# Minibinder design review: a bacterial DUF4258 domain-containing protein

Target sequence: MTFPVLVQSQLDGLVRLTRERWKHIEEKIQKGERRPDITMITQTLKDPEEIRASNHDPEVHLYYRAYGSRWSVVVIKHDPHGSFVLTAYMADRVKQGGLLWRKS

Starting binder: NEEELNGTFWMYDKADYDKEAVKKLMAAGRKPLEKEIKRLRKEFKAASGDKKLQAKIAKELIVALHAYDLMAEEEAAQQ

Here is the predicted structure of the unmutated complex.
Amino acid sequence: MTFPVLVQSQLDGLVRLTRERWKHIEEKIQKGERRPDITMITQTLKDPEEIRASNHDPEVHLYYRAYGSRWSVVVIKHDPHGSFVLTAYMADRVKQGGLLWRKS
Amino acid sequence: NEEELNGTFWMYDKADYDKEAVKKLMAAGRKPLEKEIKRLRKEFKAASGDKKLQAKIAKELIVALHAYDLMAEEEAAQQ
């Protein structure tokens, strides 16, 4: 896979996934954690069910997309030079943050 | 595949991009590169509705972002 990957997000413009951030996610997958792959990350950014603000950092947004009984969660951070994927994980429910956007 | 994602997904592909372009962007330094990235992001937003122009700009932006990310990696390794 060649990096960066650049995705036009639903709410936050162009978001990049760097090799460094993907390596962090991939290492967790290799240790047996279930995490979104690059396809799921891009789909979640493009077509989320909900987007929420982090309770801890106003520059962080969480994109949620349903996959069966679970949620793909893509965490992005805003930076003056462009937004980027901080991490991604699977969750049993939508938990964090104030709602910024919801799919009609 | 990328076409099925219909112009909202791009990736750096070494086969499609000149490594010399990446080296030149890095050699120009961090500040000129940040300025170029900001310019390209503005142009991409302004090209809304023009998919061919947006794709052209995104491909240029990917090369600049690749150079920028490599510089950040080098700086982290030195600290």

All structures and binding effects described here were computed, not measured.

## 1. Glu3→Leu

Binder Glu3, in helix 1, had no lasting contact with the target. What followed its swap to leucine was a large predicted impairment. The candidate could not be placed reliably on the target, which the contacts did not explain.

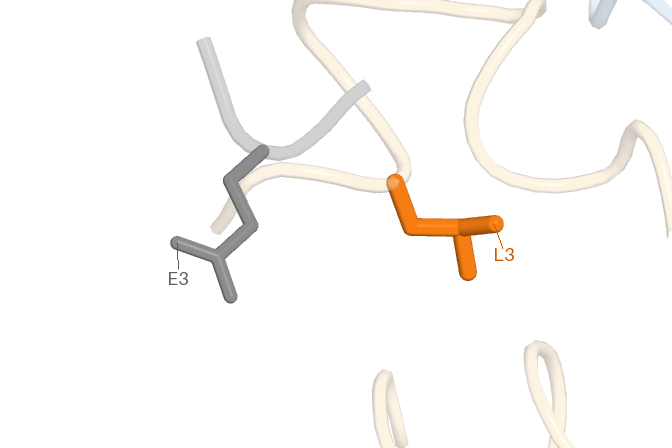
Glu3→Leu laid onto the earlier pose, with the old side chain gray and the new one orange; target residues, blue in close-ups, are too distant to appear. In every panel, a dashed line is a polar contact in that particular model; the description keeps to bonds found in a majority of the models.

## 2. Tyr68→Met

Binder Tyr68, in helix 4, only grazed target Arg16 and His81. The predicted effect of methionine here was detrimental. No dependable pose emerged, so the aromatic ring may have mattered more than its light contacts suggested.

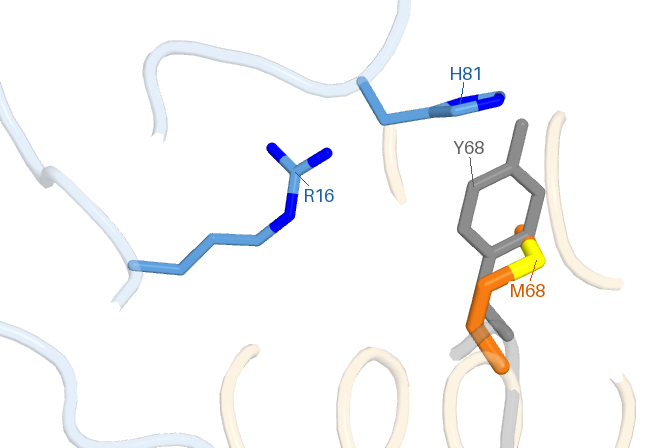
Tyr68→Met beside target Arg16 and His81.

## 3. Tyr12→Ile

Binder Tyr12, in a loop, packed against target Thr2 and Phe3, and its backbone hydrogen-bonded to Thr2 and Pro4. Under the swap to isoleucine, predicted affinity held steady, and the incumbent stayed.

Ile12 kept only the bond to target Thr2. Binder Thr8, Arg41 and His66 lost hydrogen bonds, while new packing by binder Trp10 on target Gln8 and binder Tyr68 on target His81 may have compensated.

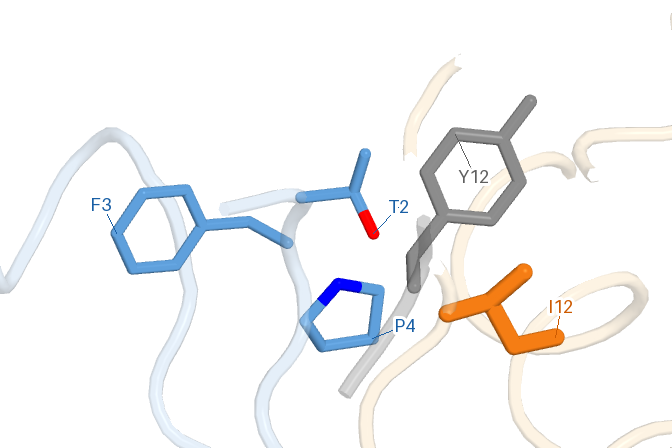
Tyr12→Ile beside target Thr2, Phe3 and Pro4.

## 4. Asp69→Trp

Binder Asp69, in helix 4, formed a salt bridge with target Arg16. The swap to tryptophan brought a large predicted impairment and left no credible pose. Replacing the arginine's charge partner with a bulky, neutral ring was the likely cause.

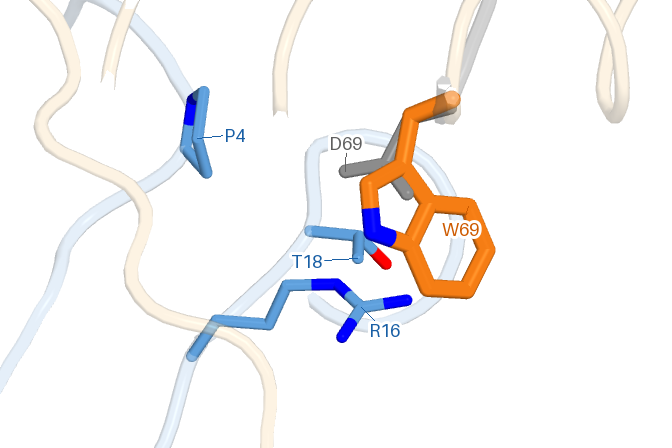
Asp69→Trp laid onto the earlier pose, with target Pro4, Arg16 and Thr18.

## 5. Phe9→Val, Tyr12→Thr, Leu65→Glu and Asp69→Tyr

In the binder's loop, Phe9 rested on target Val5 and Thr42, and Tyr12 lay along target Thr2 to Pro4. In helix 4, Leu65 packed on target Leu6 and Arg16, and Asp69 paired with that arginine. The predicted effect of the four swaps was strongly detrimental.

The binding pose became uncertain. No swap could be blamed alone, although losing the salt bridge echoed candidate 4, and a glutamate against target Leu6 was plausibly costly too.

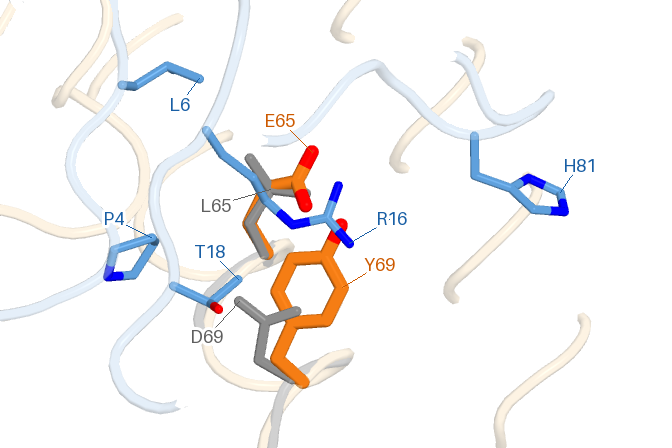
Asp69→Tyr and Leu65→Glu laid onto the earlier pose, with target Pro4, Leu6, Arg16, Thr18 and His81.

## 6. Met11→Gln, Lys14→Ile, Arg41→Thr and Ala58→Met

In the binder's loop, Met11 packed on target Met1 and Val5, and Lys14 brushed target Thr2. Arg41, in helix 3, hydrogen-bonded to the backbone of target Leu14, and Ala58, in helix 4, just reached target Leu6. Under these swaps, computed affinity was about level, and none was kept.

Gln11 stayed on target Val5 and hydrogen-bonded to Thr2, Ile14 grazed target Phe3, and Thr41 made no lasting contact. Met58 packed on target Leu6 and Leu14, but binder Leu61 lost its hold on Leu6. These and other gains and losses appeared to cancel.

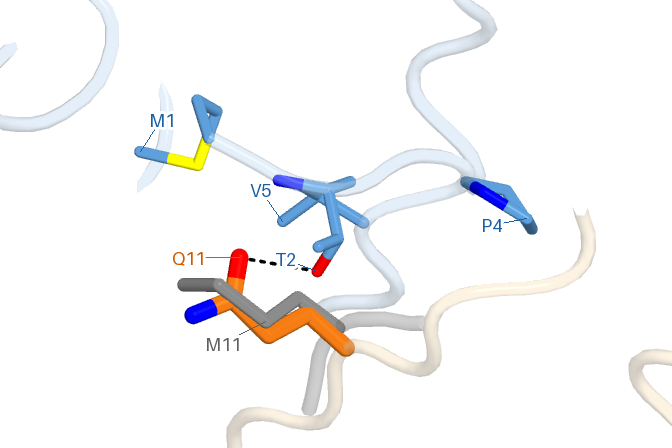
Met11→Gln beside target Met1, Thr2, Pro4 and Val5.

## 7. Tyr68→Pro

This candidate put proline in place of binder Tyr68, at the edge of target Arg16 and His81. A large predicted impairment followed, with no trustworthy pose. Like methionine, proline removed the aromatic ring. It also lacks a backbone NH and probably disrupted helix 4, which would account for the greater loss.

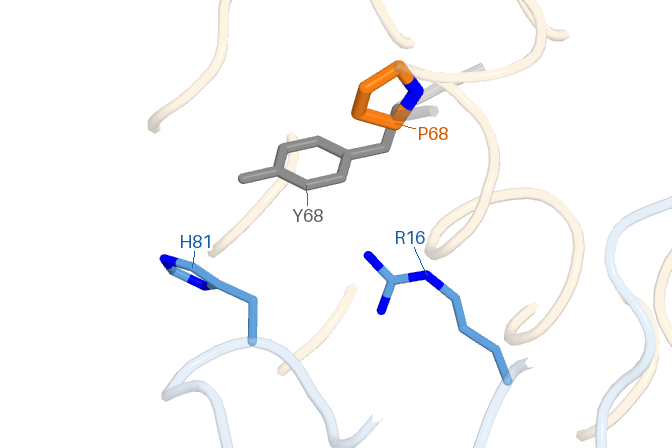
Tyr68→Pro laid onto the earlier pose, with target Arg16 and His81.

## 8. Leu65→Tyr

Binder Leu65, in helix 4, lay against target Leu6 and Arg16. The predicted effect of tyrosine was favorable, and this candidate became the incumbent.

Tyr65 preserved both contacts and added a hydrogen bond to the backbone of target His81, although binder Arg41 lost its bond to target Leu14. Tyrosine probably suited the site because its ring could cover nonpolar surface while its hydroxyl reached a polar partner.

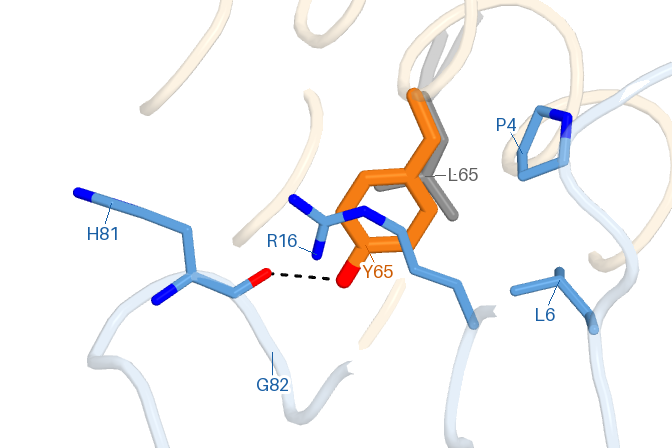
Leu65→Tyr among target Pro4, Leu6, Arg16, His81 and Gly82.

## 9. Tyr17→Met, Glu34→Asp, Phe44→Leu and Glu73→Val

Binder Tyr17, in a loop, grazed target Thr2. In helix 3, Glu34 packed on target His81, and Phe44 on target Gln8 and Leu14. Glu73, in helix 4, had no steady partner. Under these swaps, predicted affinity fell sharply.

Met17 packed on target Thr2, Asp34 added a hydrogen bond to target His81, and Val73 brushed target Arg19. However, Leu44 no longer packed on target Gln8, and binder Asp69 lost its salt bridge. Those losses may have outweighed the gains, though no swap was isolated.

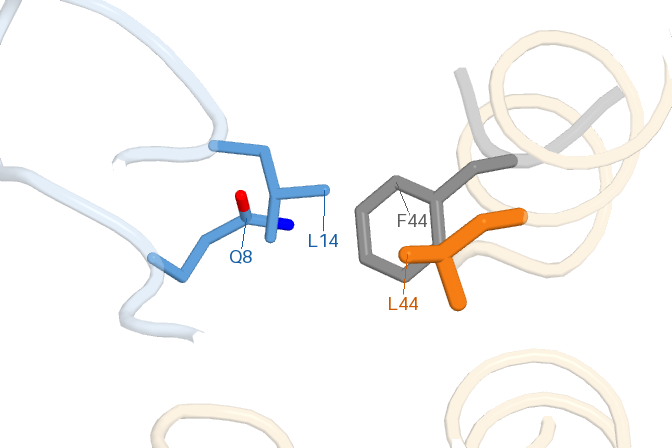
Phe44→Leu beside target Gln8 and Leu14.

## 10. Ala72→Lys

Binder Ala72, in helix 4, made no regular contact with the target. The swap to lysine had no net predicted effect and was not kept. It placed a positive charge near target Arg16, but the flexible side chain may have limited the repulsion.

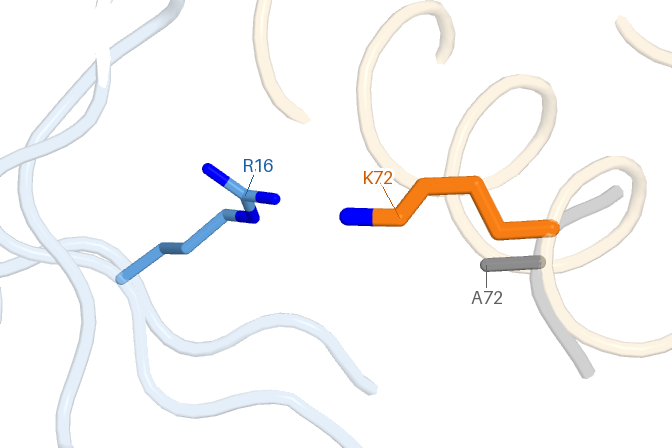
Ala72→Lys near target Arg16.

## 11. Thr8→His

Binder Thr8, in the loop, shared a backbone hydrogen bond with target Gln8 and packed on target Lys46. The modelled effect of histidine was neutral, leaving the incumbent in place. His8 retained both interactions, probably because the bond needed only the main chain and the packing tolerated either shape.

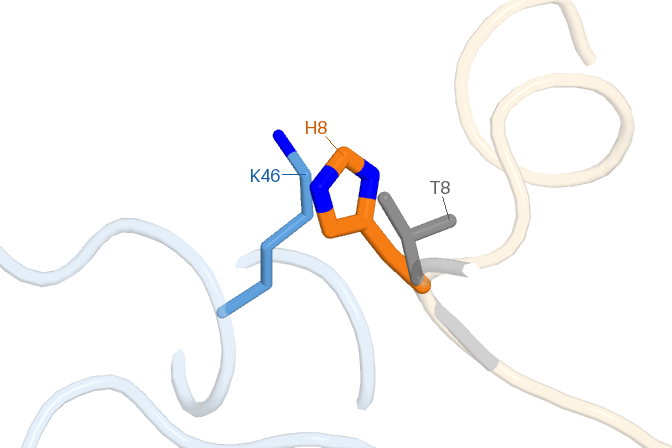
Thr8→His beside target Lys46.

## 12. Arg30→Lys, Lys38→Val, Arg41→Leu and Glu60→Gln

Binder Arg30 and Lys38, in helix 3, and Glu60, in helix 4, had no steady target partners. Arg41 by now hydrogen-bonded to the backbone of target Pro80 and packed on His81 and Gly82. Under these swaps, predicted affinity went up, and all four entered the incumbent.

Leu41 packed on target Leu14 instead, and Val38 grazed target Pro80 and His81, while Lys30 and Gln60 stayed out of contact. Binder Ile37 gained packing on target His81, and binder Ile62 on target Pro4. Better nonpolar packing was a plausible reason, but the credit belonged to the set.

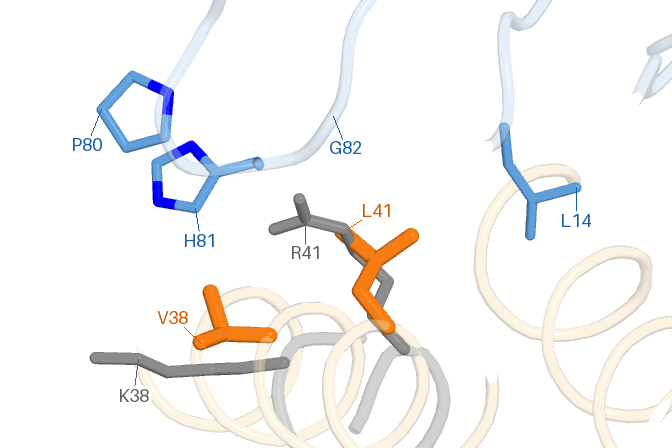
Arg41→Leu and Lys38→Val with target Leu14, Pro80, His81 and Gly82.

## 13. His66→Gln

Binder His66, in helix 4, had only slight contact with target Phe3 and Pro4 in the incumbent. What followed the swap to glutamine was a predicted enhancement, and it was carried forward.

Gln66 hydrogen-bonded to the backbone of target Phe3, as His66 had in the starting design. Its flexible amide may have reached that backbone more easily. The binder's loop also shifted: Trp10 took over from Thr8 in pairing with the backbone of target Gln8, and packed on target Val7. Binder Phe9 left target Val5 and Thr42 and gained a backbone hydrogen bond to Gln8. This rearrangement may have contributed as well.

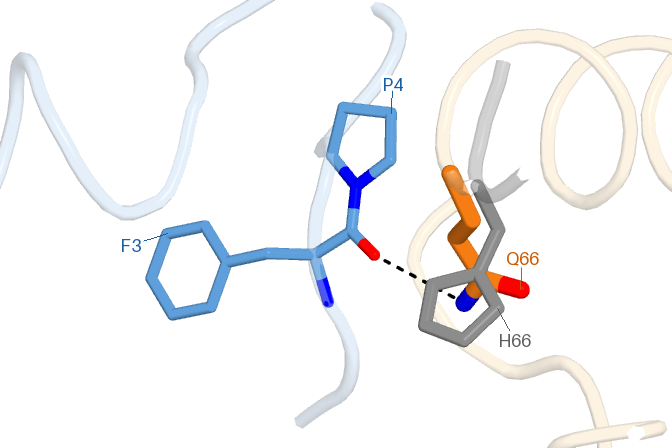
His66→Gln beside target Phe3 and Pro4.

## 14. Leu61→Arg

Binder Leu61, in helix 4, packed against target Leu6. The predicted effect of arginine was strongly detrimental, and no reliable pose was found. The swap probably forced a long, charged side chain into a site that favored nonpolar packing.

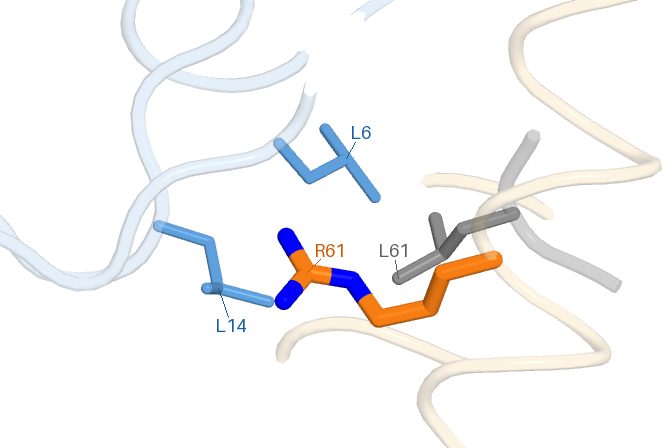
Leu61→Arg beside target Leu6 and Leu14.

## 15. Tyr12→Leu, Glu34→Asp, Leu61→Gln and Tyr65→Phe

Binder Tyr12 now paired with the backbone of target Leu6, packed on Leu6 and Leu14, and hydrogen-bonded to Gln8. Binder Glu34 touched target His81, and Leu61 touched target Leu6. Binder Tyr65 covered target Pro4, Leu6 and Arg16 and bonded to the His81 backbone. Under the four swaps, predicted affinity dropped steeply.

The candidate had no convincing pose. It lacked both tyrosine hydroxyls and, like candidate 14, put a polar group at position 61. Any of these changes could have hurt, and their shares could not be separated.

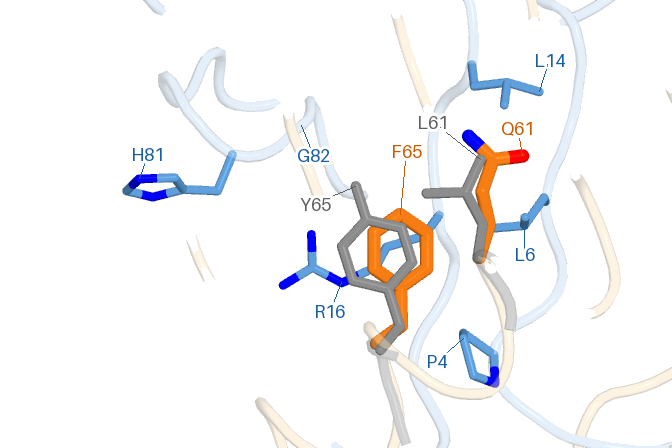
Tyr65→Phe and Leu61→Gln laid onto the earlier pose, with target Pro4, Leu6, Leu14, Arg16, His81 and Gly82.

## 16. Phe44→Val

Binder Phe44, in helix 3, spanned target Gln8 and Leu14. The swap to valine impaired predicted binding and was not kept.

Val44 packed only on target Leu14, like the leucine in candidate 9. The pose shifted, binder Phe9 and Trp10 lost their hydrogen bonds to target Gln8, and Trp10 left target Val7. The large ring probably helped seat the neighboring loop.

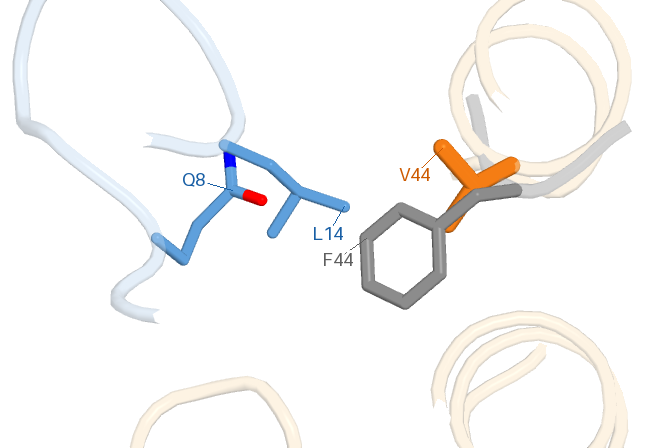
Phe44→Val beside target Gln8 and Leu14.

## The best design and what the target wants

Candidate 13 was the best overall, with a confidently modelled interface and far better predicted binding than the start. It carried Arg30→Lys, Lys38→Val, Arg41→Leu, Glu60→Gln, Leu65→Tyr and His66→Gln.

Final binder: NEEELNGTFWMYDKADYDKEAVKKLMAAGKKPLEKEIVRLLKEFKAASGDKKLQAKIAKQLIVAYQAYDLMAEEEAAQQ

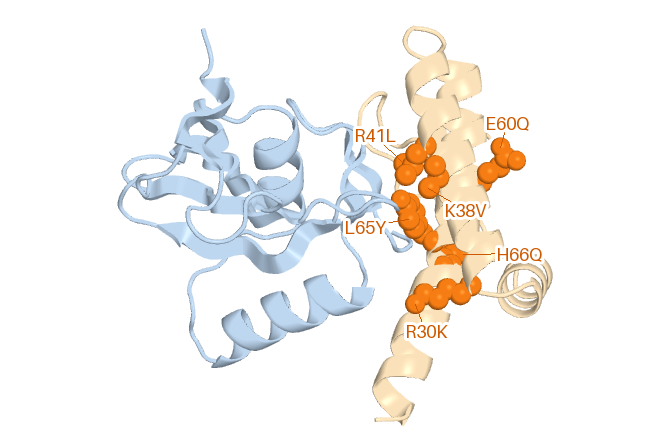
The final complex, with the target pale blue, the binder pale orange and the side chains that differ from the start as orange spheres.

The predictions favored a binder loop, residues 9 to 13, whose backbone hydrogen-bonded along target Thr2, Leu6 and Gln8, with Trp10 and Met11 packing on target Val5, Val7 and Thr42. Around target Leu6 and Leu14 they favored nonpolar side chains: leucine at binder position 61, a large aromatic at 44 and, on less direct evidence, Leu41 and Ile62.

Along helix 4, the preferred binder residues were tyrosine at 65 to combine packing with a bond to the target His81 backbone, glutamine at 66 for the target Phe3 backbone, tyrosine at 68 against His81, and aspartate at 69 opposite target Arg16.

The predictions argued against charge at binder position 61, a small side chain at 44, methionine or proline at 68, and a bulky neutral ring at 69. Positions 8 and 72 tolerated the swaps tried, but the loss with Glu3→Leu showed that a residue outside the interface was not necessarily safe to change.